User: The target is an Immunity protein 63 domain-containing protein from Moraxella osloensis, and its largely helical site mixes aromatic and aliphatic side chains with charges of both signs. How can a nanobody cover the greasy parts while accommodating the charges beside them?

Target: MMLTFDDIQNQIYQFGKILNIPIENLKIYNAQQIDGTPFISIIGDEYHYISMERGQILSENRAKDIDELLYWIMKDILWQEASDFELKNRRPNQDFRRLFFAKQLELMGKINSLWELKRQNEIINILSVAPYNDDI

Starting nanobody: QVKLQESGGGLVQPGESLTLSCAVSVRISGSLLMGWYRQAPGKQREMVASIDMNGYERYLDSVKGRFTVSRDNTKNTVKLQMNSLKPEDTAIYYCNALLDGSPEDKAYWGQGTQVTVSS

Predicted starting complex, target first:
């Protein structure tokens, strides 16, 4: 069963409530944004997550199901939350990704344990090709 | 599909300058780390310069003070300004982007651009 755009927005609000994220940072879109913020397009029985800038599609990704779409949306919201946290708490002589990844995992774990595991596996893959480097 | 395209390489004399540019086919405002690596013949690829999501720059010791990395999120480009070039800077230079935005969660490499500083 396909969720509507409003259904999706309401689920994102519920996740944000759990995470204590201000509602203005939880807004999703169903049309191109000037700043290239990704938006959702529901086409038939497919969910598309689209990044577009000045009328040009930069990326268009079809989610397998609603769970994958919600994961992508929340990962983007939590990317910003983790970035803000890391910047405010940045430690000298430490790879910034240590705090950044840890915060992402913490927040994912509060809303969905399977999403936390999925993100952890993504981070493992990232670190396999770009290991931490504290020699800054 | 994310694509990185380097430009700006060439043949120069010692002491001259070059600017390398890397055009990225997606929004780079969501990237964790972007930068430049180089590989000289018979050597392993080494990081030359990087710039993180908050603008902090890192440099290989041998290029520090001579090279400057920068990013322009509105043009989706990363640049490397190379001043006071030396023969030992001769290498193929690769743009690298570590993206961490849904669903583009990968490290990406350009095809490389040759920089040759005559000896």
């Amino acid at each position: 069963m396909m969720l509507t755009f409003d259904d999706i927005q309401n689920q994102i609000y519920q996740f944000g409530k759990i995470l204590n994220i201000p509602i203005e940072n939880l807004k999703i879109y169903n049309a191109q944004q000037i700043d290239g913020t990704p938006f959702i397009s529901i086409i038939g029985d497919e969910y598309h997550y689209i990044s577009m800038e000045r009328g040009q599609i930069l990326s268009e990704n079809r989610a397998k199901d609603i769970d994958e779409l919600l994961y992508w949306i929340m990962k983007d919201i939590l990317w910003q939350e983790a970035s803000d946290f890391e910047l405010k708490n940045r430690r000298p002589n430490q790879d910034f990704r240590r705090l950044f990844f840890a915060k992402q995992l913490e927040l994912m774990g509060k809303i969905n344990s399977l999403w936390e595991l999925k993100r952890q596996n993504e981070i493992i893959n990232i670190l396999s090709v770009a290991p931490y480097n504290d020699d800054i | 599909q994310v694509k990185l395209q380097e430009s700006g390489g060439g043949l120069v004399q010692p002491g001259e300058s070059l600017t390398l540019s890397c055009a990225v086919s997606v929004r780079i405002s969501g990237s964790l780390l972007m930068g430049w690596y180089r590989q000289a013949p018979g050597k392993q690829r080494e990081m030359v310069a990087s710039i993180d999501m908050n603008g902090y720059e890192r440099y290989l010791d041998s290029v520090k003070g001579r090279f400057t990395v920068s990013r322009d999120n509105t043009k989706n480009t990363v640049k490397l300004q190379m001043n006071s070039l030396k023969p030992e800077d001769t290498a193929i230079y690769y743009c690298n982007a570590l993206l961490d935005g849904s669903p583009e969660d990968k490290a990406y490499w350009g095809q490389g651009t040759q920089v040759t500083v005559s000896s």

Advisor: Burying nonpolar surface generally helps, whereas burying a charge without a partner is costly, so each substitution has to be judged against its neighbors. All structures and binding effects here are computed, and none is measured. Numbering runs sequentially along each chain, with no antibody scheme.

User: What does S102P do in the nanobody's CDR3?

Advisor: S102 rests on target W72 and hydrogen-bonds to its backbone, while its own backbone bonds to target D76. The substitution is predicted to diminish binding, and the variant has no reliable pose. Proline lacks both the hydroxyl and the backbone NH, so lost hydrogen bonding may be responsible.

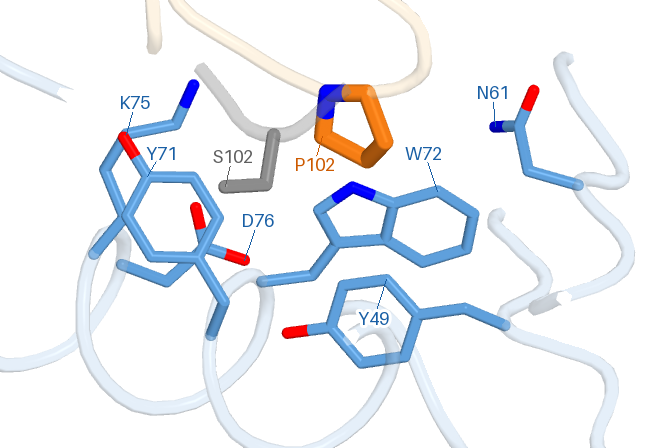
S102P near target W72 and D76, with the old side chain gray, the new one orange and target residues blue. Only one of the repeated predictions is pictured each time, with dashes for its possible hydrogen bonds; a bond that most other predictions lack is treated as absent in the text.

User: And S102P/D105Q?

Advisor: Besides the serine, this replaces D105, which forms salt bridges with target K75 and R119 but lies against the like-charged E122. Predicted binding is improved, making this the current lead. P102 meets target N61 and W72, Q105 lies against E122 and I126 with a backbone bond to N125, and binder D100 picks up the K75 salt bridge. Since proline alone ranks lower, D105Q makes the difference in this pairing, plausibly by easing repulsion from E122.

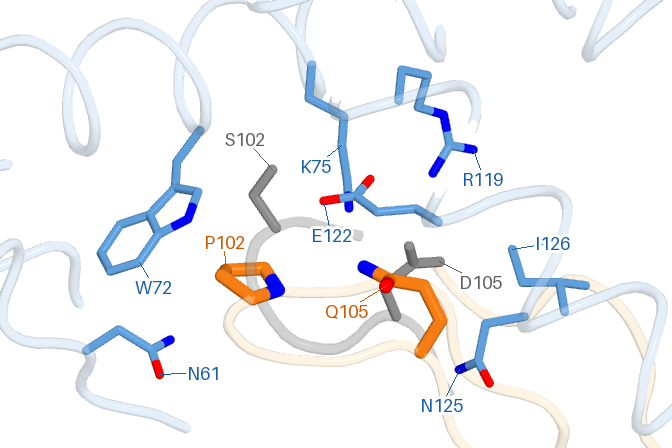
D105Q and S102P with target N61, W72, K75, R119, E122 and I126.

User: How does N54F/G101P compare with that lead?

Advisor: N54, in CDR2, hydrogen-bonds to target E86 and touches L87, while binder G101 only grazes K75. The variant ranks lower. F54 spreads across target S83, E86, L87, R90 and F96, but P101 finds no lasting partner and P102 loses N61. Consecutive prolines may constrain CDR3 too much, though this pair alone cannot assign blame.

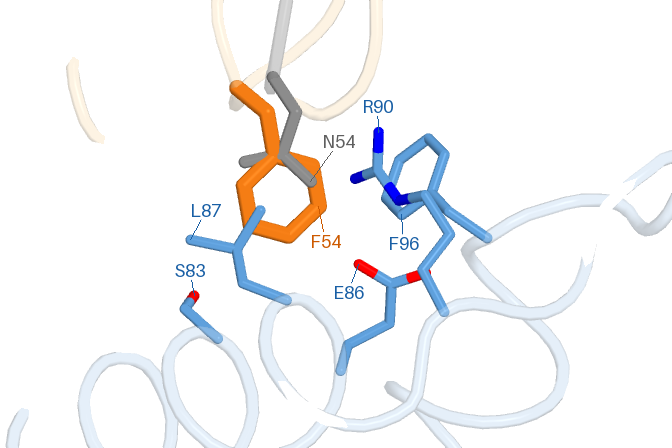
N54F with target S83, E86, L87, R90 and F96.

User: What about L32I/P102L?

Advisor: L32, in CDR1, nestles among target W79, F100, F101 and I126, and P102 touches N61 and W72. Predicted binding is much weaker, with no dependable placement. Isoleucine branches closer to the backbone and may fit the aromatic cluster poorly, or losing proline may loosen CDR3.

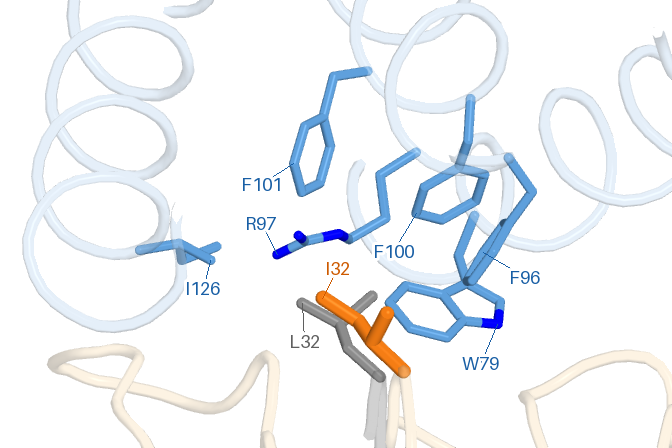
L32I with target W79, F96, F100, F101 and I126.

User: What happens with V26F/M53Y?

Advisor: V26 merely brushes target L58, whereas M53 lies against W79, S83, F96 and F100. The pair is computed to be strongly unfavorable, and the pose becomes uncertain. A rigid tyrosine may not fit where flexible methionine does, but the added bulk at 26 could also matter.

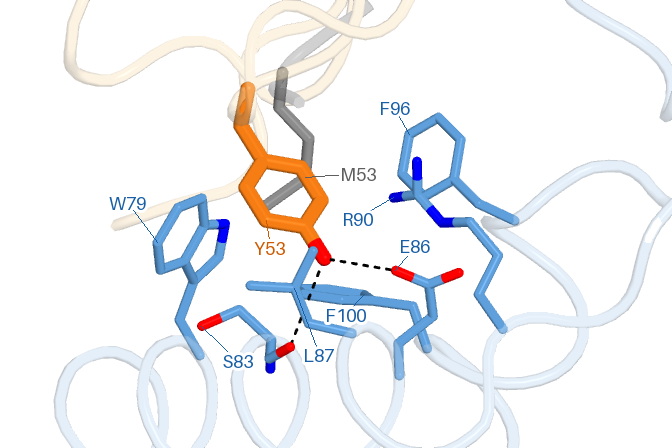
M53Y with target W79, S83, F96 and F100.

User: And N54E/D100Q?

Advisor: N54 bonds to target E86. Binder D100 pairs with K75 and R119 and touches W79 and I126, with the acidic E122 nearby. Predicted binding is sharply reduced, and no trustworthy pose emerges. Both substitutions could hurt electrostatically: one puts an acid beside E86, and the other removes the charge behind the salt bridges.

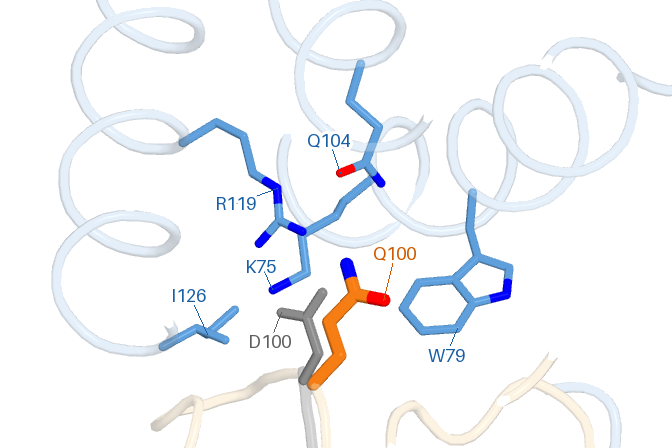
D100Q laid onto the earlier design's pose, with target K75, W79, R119 and I126.

User: How does N54F/K106G fare?

Advisor: N54 again gives up its bond to target E86, and binder K106 has no persistent target contact. This combination is predicted to boost binding and becomes the current lead. F54 covers the same patch from S83 to F96 as before, G106 stays uninvolved, and binder D100 gains a backbone bond to K75. Since F54 appears in both a higher- and a lower-ranking variant, its partner substitution matters. The ring buries more surface and glycine may relax CDR3, but neither is tested alone.

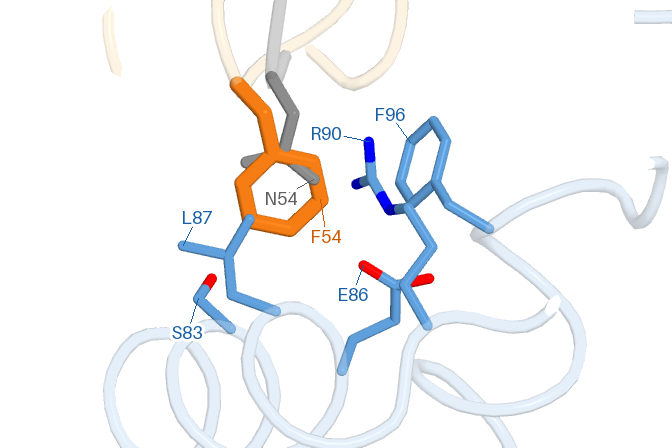
N54F with target S83, E86, L87, R90 and F96.

User: What does L98S/P103V do?

Advisor: Both sit in CDR3, L98 against target I126 and A130, and P103 against N61. The variant ranks far lower and cannot be placed with confidence. Serine would leave a nonpolar patch poorly covered, while valine could alter the loop's turn.

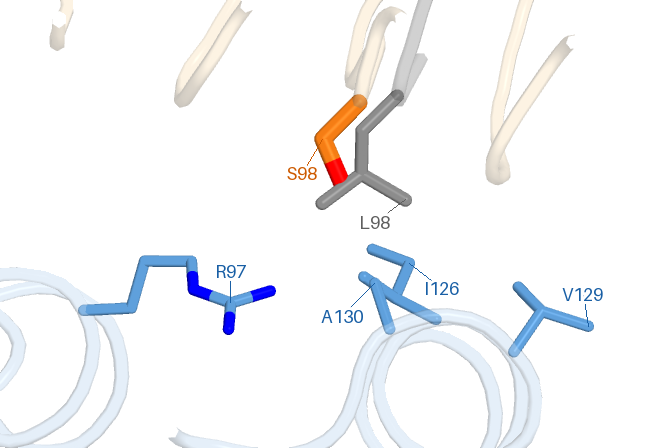
L98S with target I126, V129 and A130.

User: And Y56L/L98N?

Advisor: Y56, in CDR2, leans on target R90, and L98 covers I126 and A130. Predicted binding is greatly reduced, again without a credible pose. Both variants with a polar residue at 98 do poorly, suggesting a need for nonpolar contact, although losing the ring at 56 may contribute here.

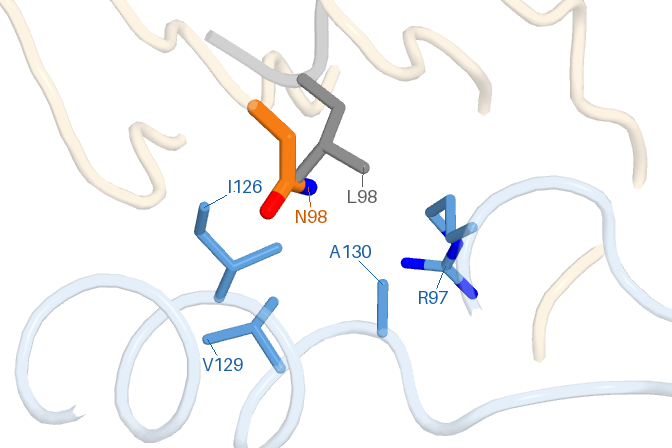
L98N with target I126, V129 and A130.

User: What about D100W by itself?

Advisor: Binder D100 holds target K75 and R119 through salt bridges, bonds to K75 through its backbone and touches I126. Tryptophan is predicted to diminish binding severely, leaving the pose unresolved. This single substitution shows that the position matters. The likely reason is that a bulky, neutral ring cannot replace a compact acid between two positive groups.

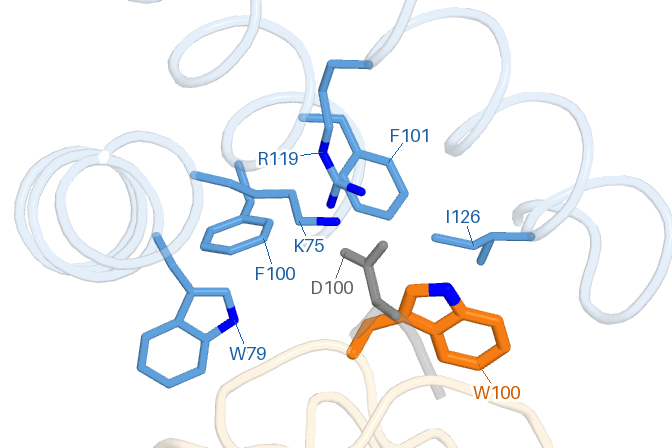
D100W with target K75, W79, R119 and I126.

User: And P103G by itself?

Advisor: P103 rests against target N61. With glycine, predicted binding is much stronger, and the variant becomes the current lead. G103 scarcely reaches N61, so the contacts do not explain the gain. Perhaps a flexible residue after P102 lets the loop settle with less strain.

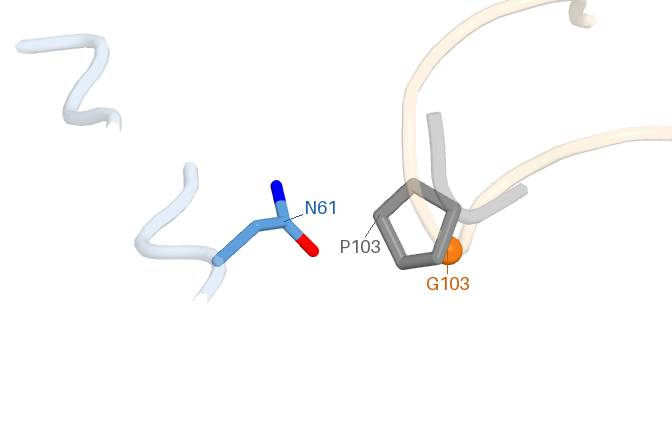
P103G beside target N61.

User: What does Y56R change?

Advisor: Y56 now both hydrogen-bonds to target R90 and lies against it. Predicted binding is essentially unchanged, so the current lead keeps tyrosine. R56 still touches R90, though it brings like charges together, and binder R58 gains a bond to the backbone of target D135. These effects may offset each other.

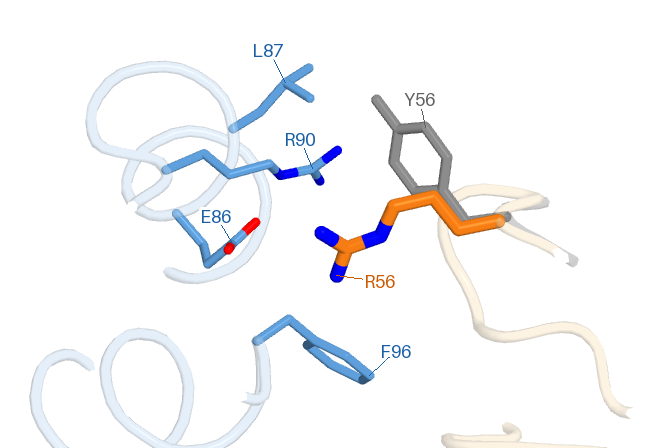
Y56R with target E86, L87, R90 and F96.

User: How about R27Y/M53S?

Advisor: R27, in CDR1, touches target P38, and M53 sits among W79, F96 and F100. The pair is computed to be highly unfavorable. Y27 reaches target G36, P38, S51 and L58, but S53 retains only W79. Lost packing on the phenylalanines probably outweighs anything the tyrosine adds, although the substitutions are not separated.

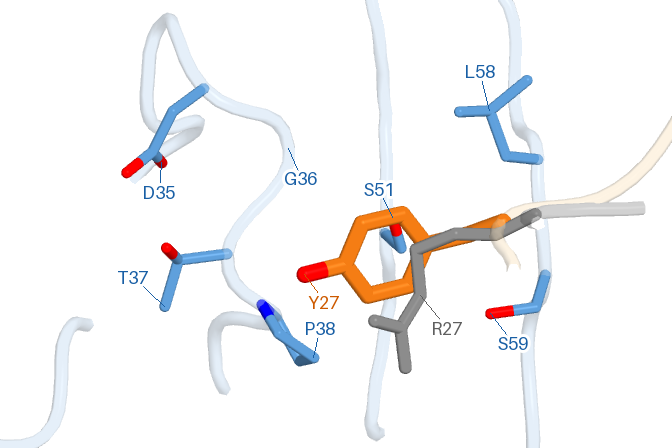
R27Y with target G36, P38, S51 and L58.

User: What happens with G30Y/L33F?

Advisor: In CDR1, G30 makes only glancing contact with target W79, and L33 has no consistent partner. Predicted binding is improved, and both substitutions enter the current lead. Y30 hydrogen-bonds to target D76, F33 lies against F96 and R97, and binder L32 also reaches R97. Binder R58 bonds to the D135 backbone, while P102 loses target N61 and A107 loses V129. Filling unused space plausibly helps, though neither ring can take sole credit.

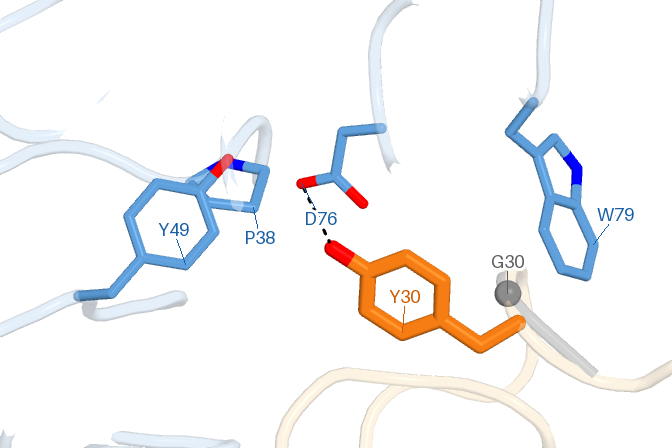
G30Y with target P38, Y49, D76 and W79.

User: And Y56A/D100W?

Advisor: Y56 bonds to target R90, while binder D100 bridges K75 and R119 and touches W79 and I126. Predicted binding is far weaker, with no well-defined pose. This agrees with the result for D100W alone, so it says little about alanine at 56.

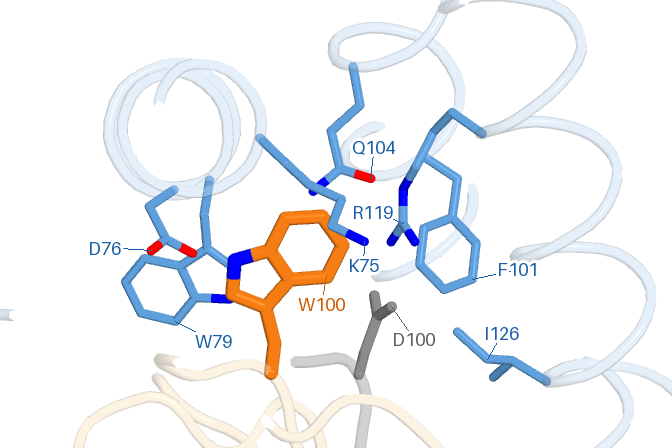
D100W with target K75, W79, R119 and I126.

User: What about L98F/G103E?

Advisor: L98 contacts target I126 and A130, and G103 just skims N61. This variant ranks much lower. F98 keeps only A130, E103 bonds to N61 and touches W72, and binder E104 also bonds to N61. Meanwhile, binder L32 loses target R97, F100 and F101. The larger side chains may shift the nanobody off the aromatic cluster, a loss the new hydrogen bonds apparently cannot repay.

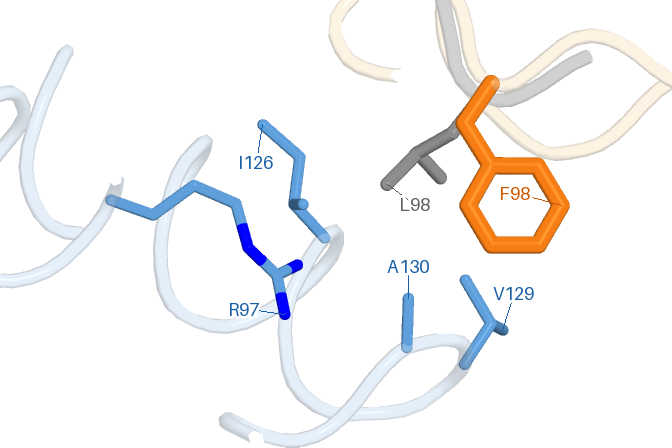
L98F with target R97, I126, V129 and A130.

User: Which design is best overall?

Advisor: The one carrying G30Y/L33F/N54F/S102P/P103G/D105Q/K106G. It ranks far higher than the starting nanobody, and its interface is predicted with confidence.

Final nanobody: QVKLQESGGGLVQPGESLTLSCAVSVRISYSLFMGWYRQAPGKQREMVASIDMFGYERYLDSVKGRFTVSRDNTKNTVKLQMNSLKPEDTAIYYCNALLDGPGEQGAYWGQGTQVTVSS

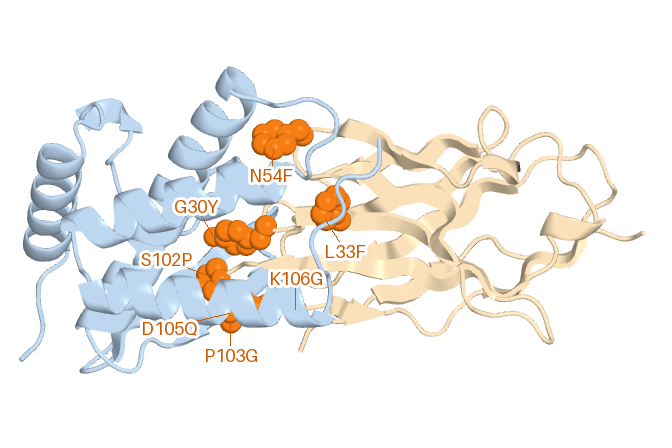
The final complex, with the target pale blue, the binder pale orange and side chains that differ from the start as orange spheres.

User: What does this target want from a binder?

Advisor: The predictions favor well-fitted nonpolar cover of target W79, F96, F100, F101 and I126, supplied mainly by binder L32, M53 and L98. Variants that reshape these residues or make them polar all rank far lower, though each carries a second substitution. Around that core, the favored design has aromatics at binder 30, 33 and 54, reaching target D76, R97 and L87 respectively. Position 56 accepts tyrosine or arginine against target R90.

In CDR3, the predictions favor aspartate at 100 to pair with target K75 and R119, neutral glutamine at 105 beside target E122, and glycine at 103. Proline at 102 is supported only in the company of Q105. They argue against bulk or loss of charge at 100, and against gaining peripheral contacts at the expense of the aromatic core.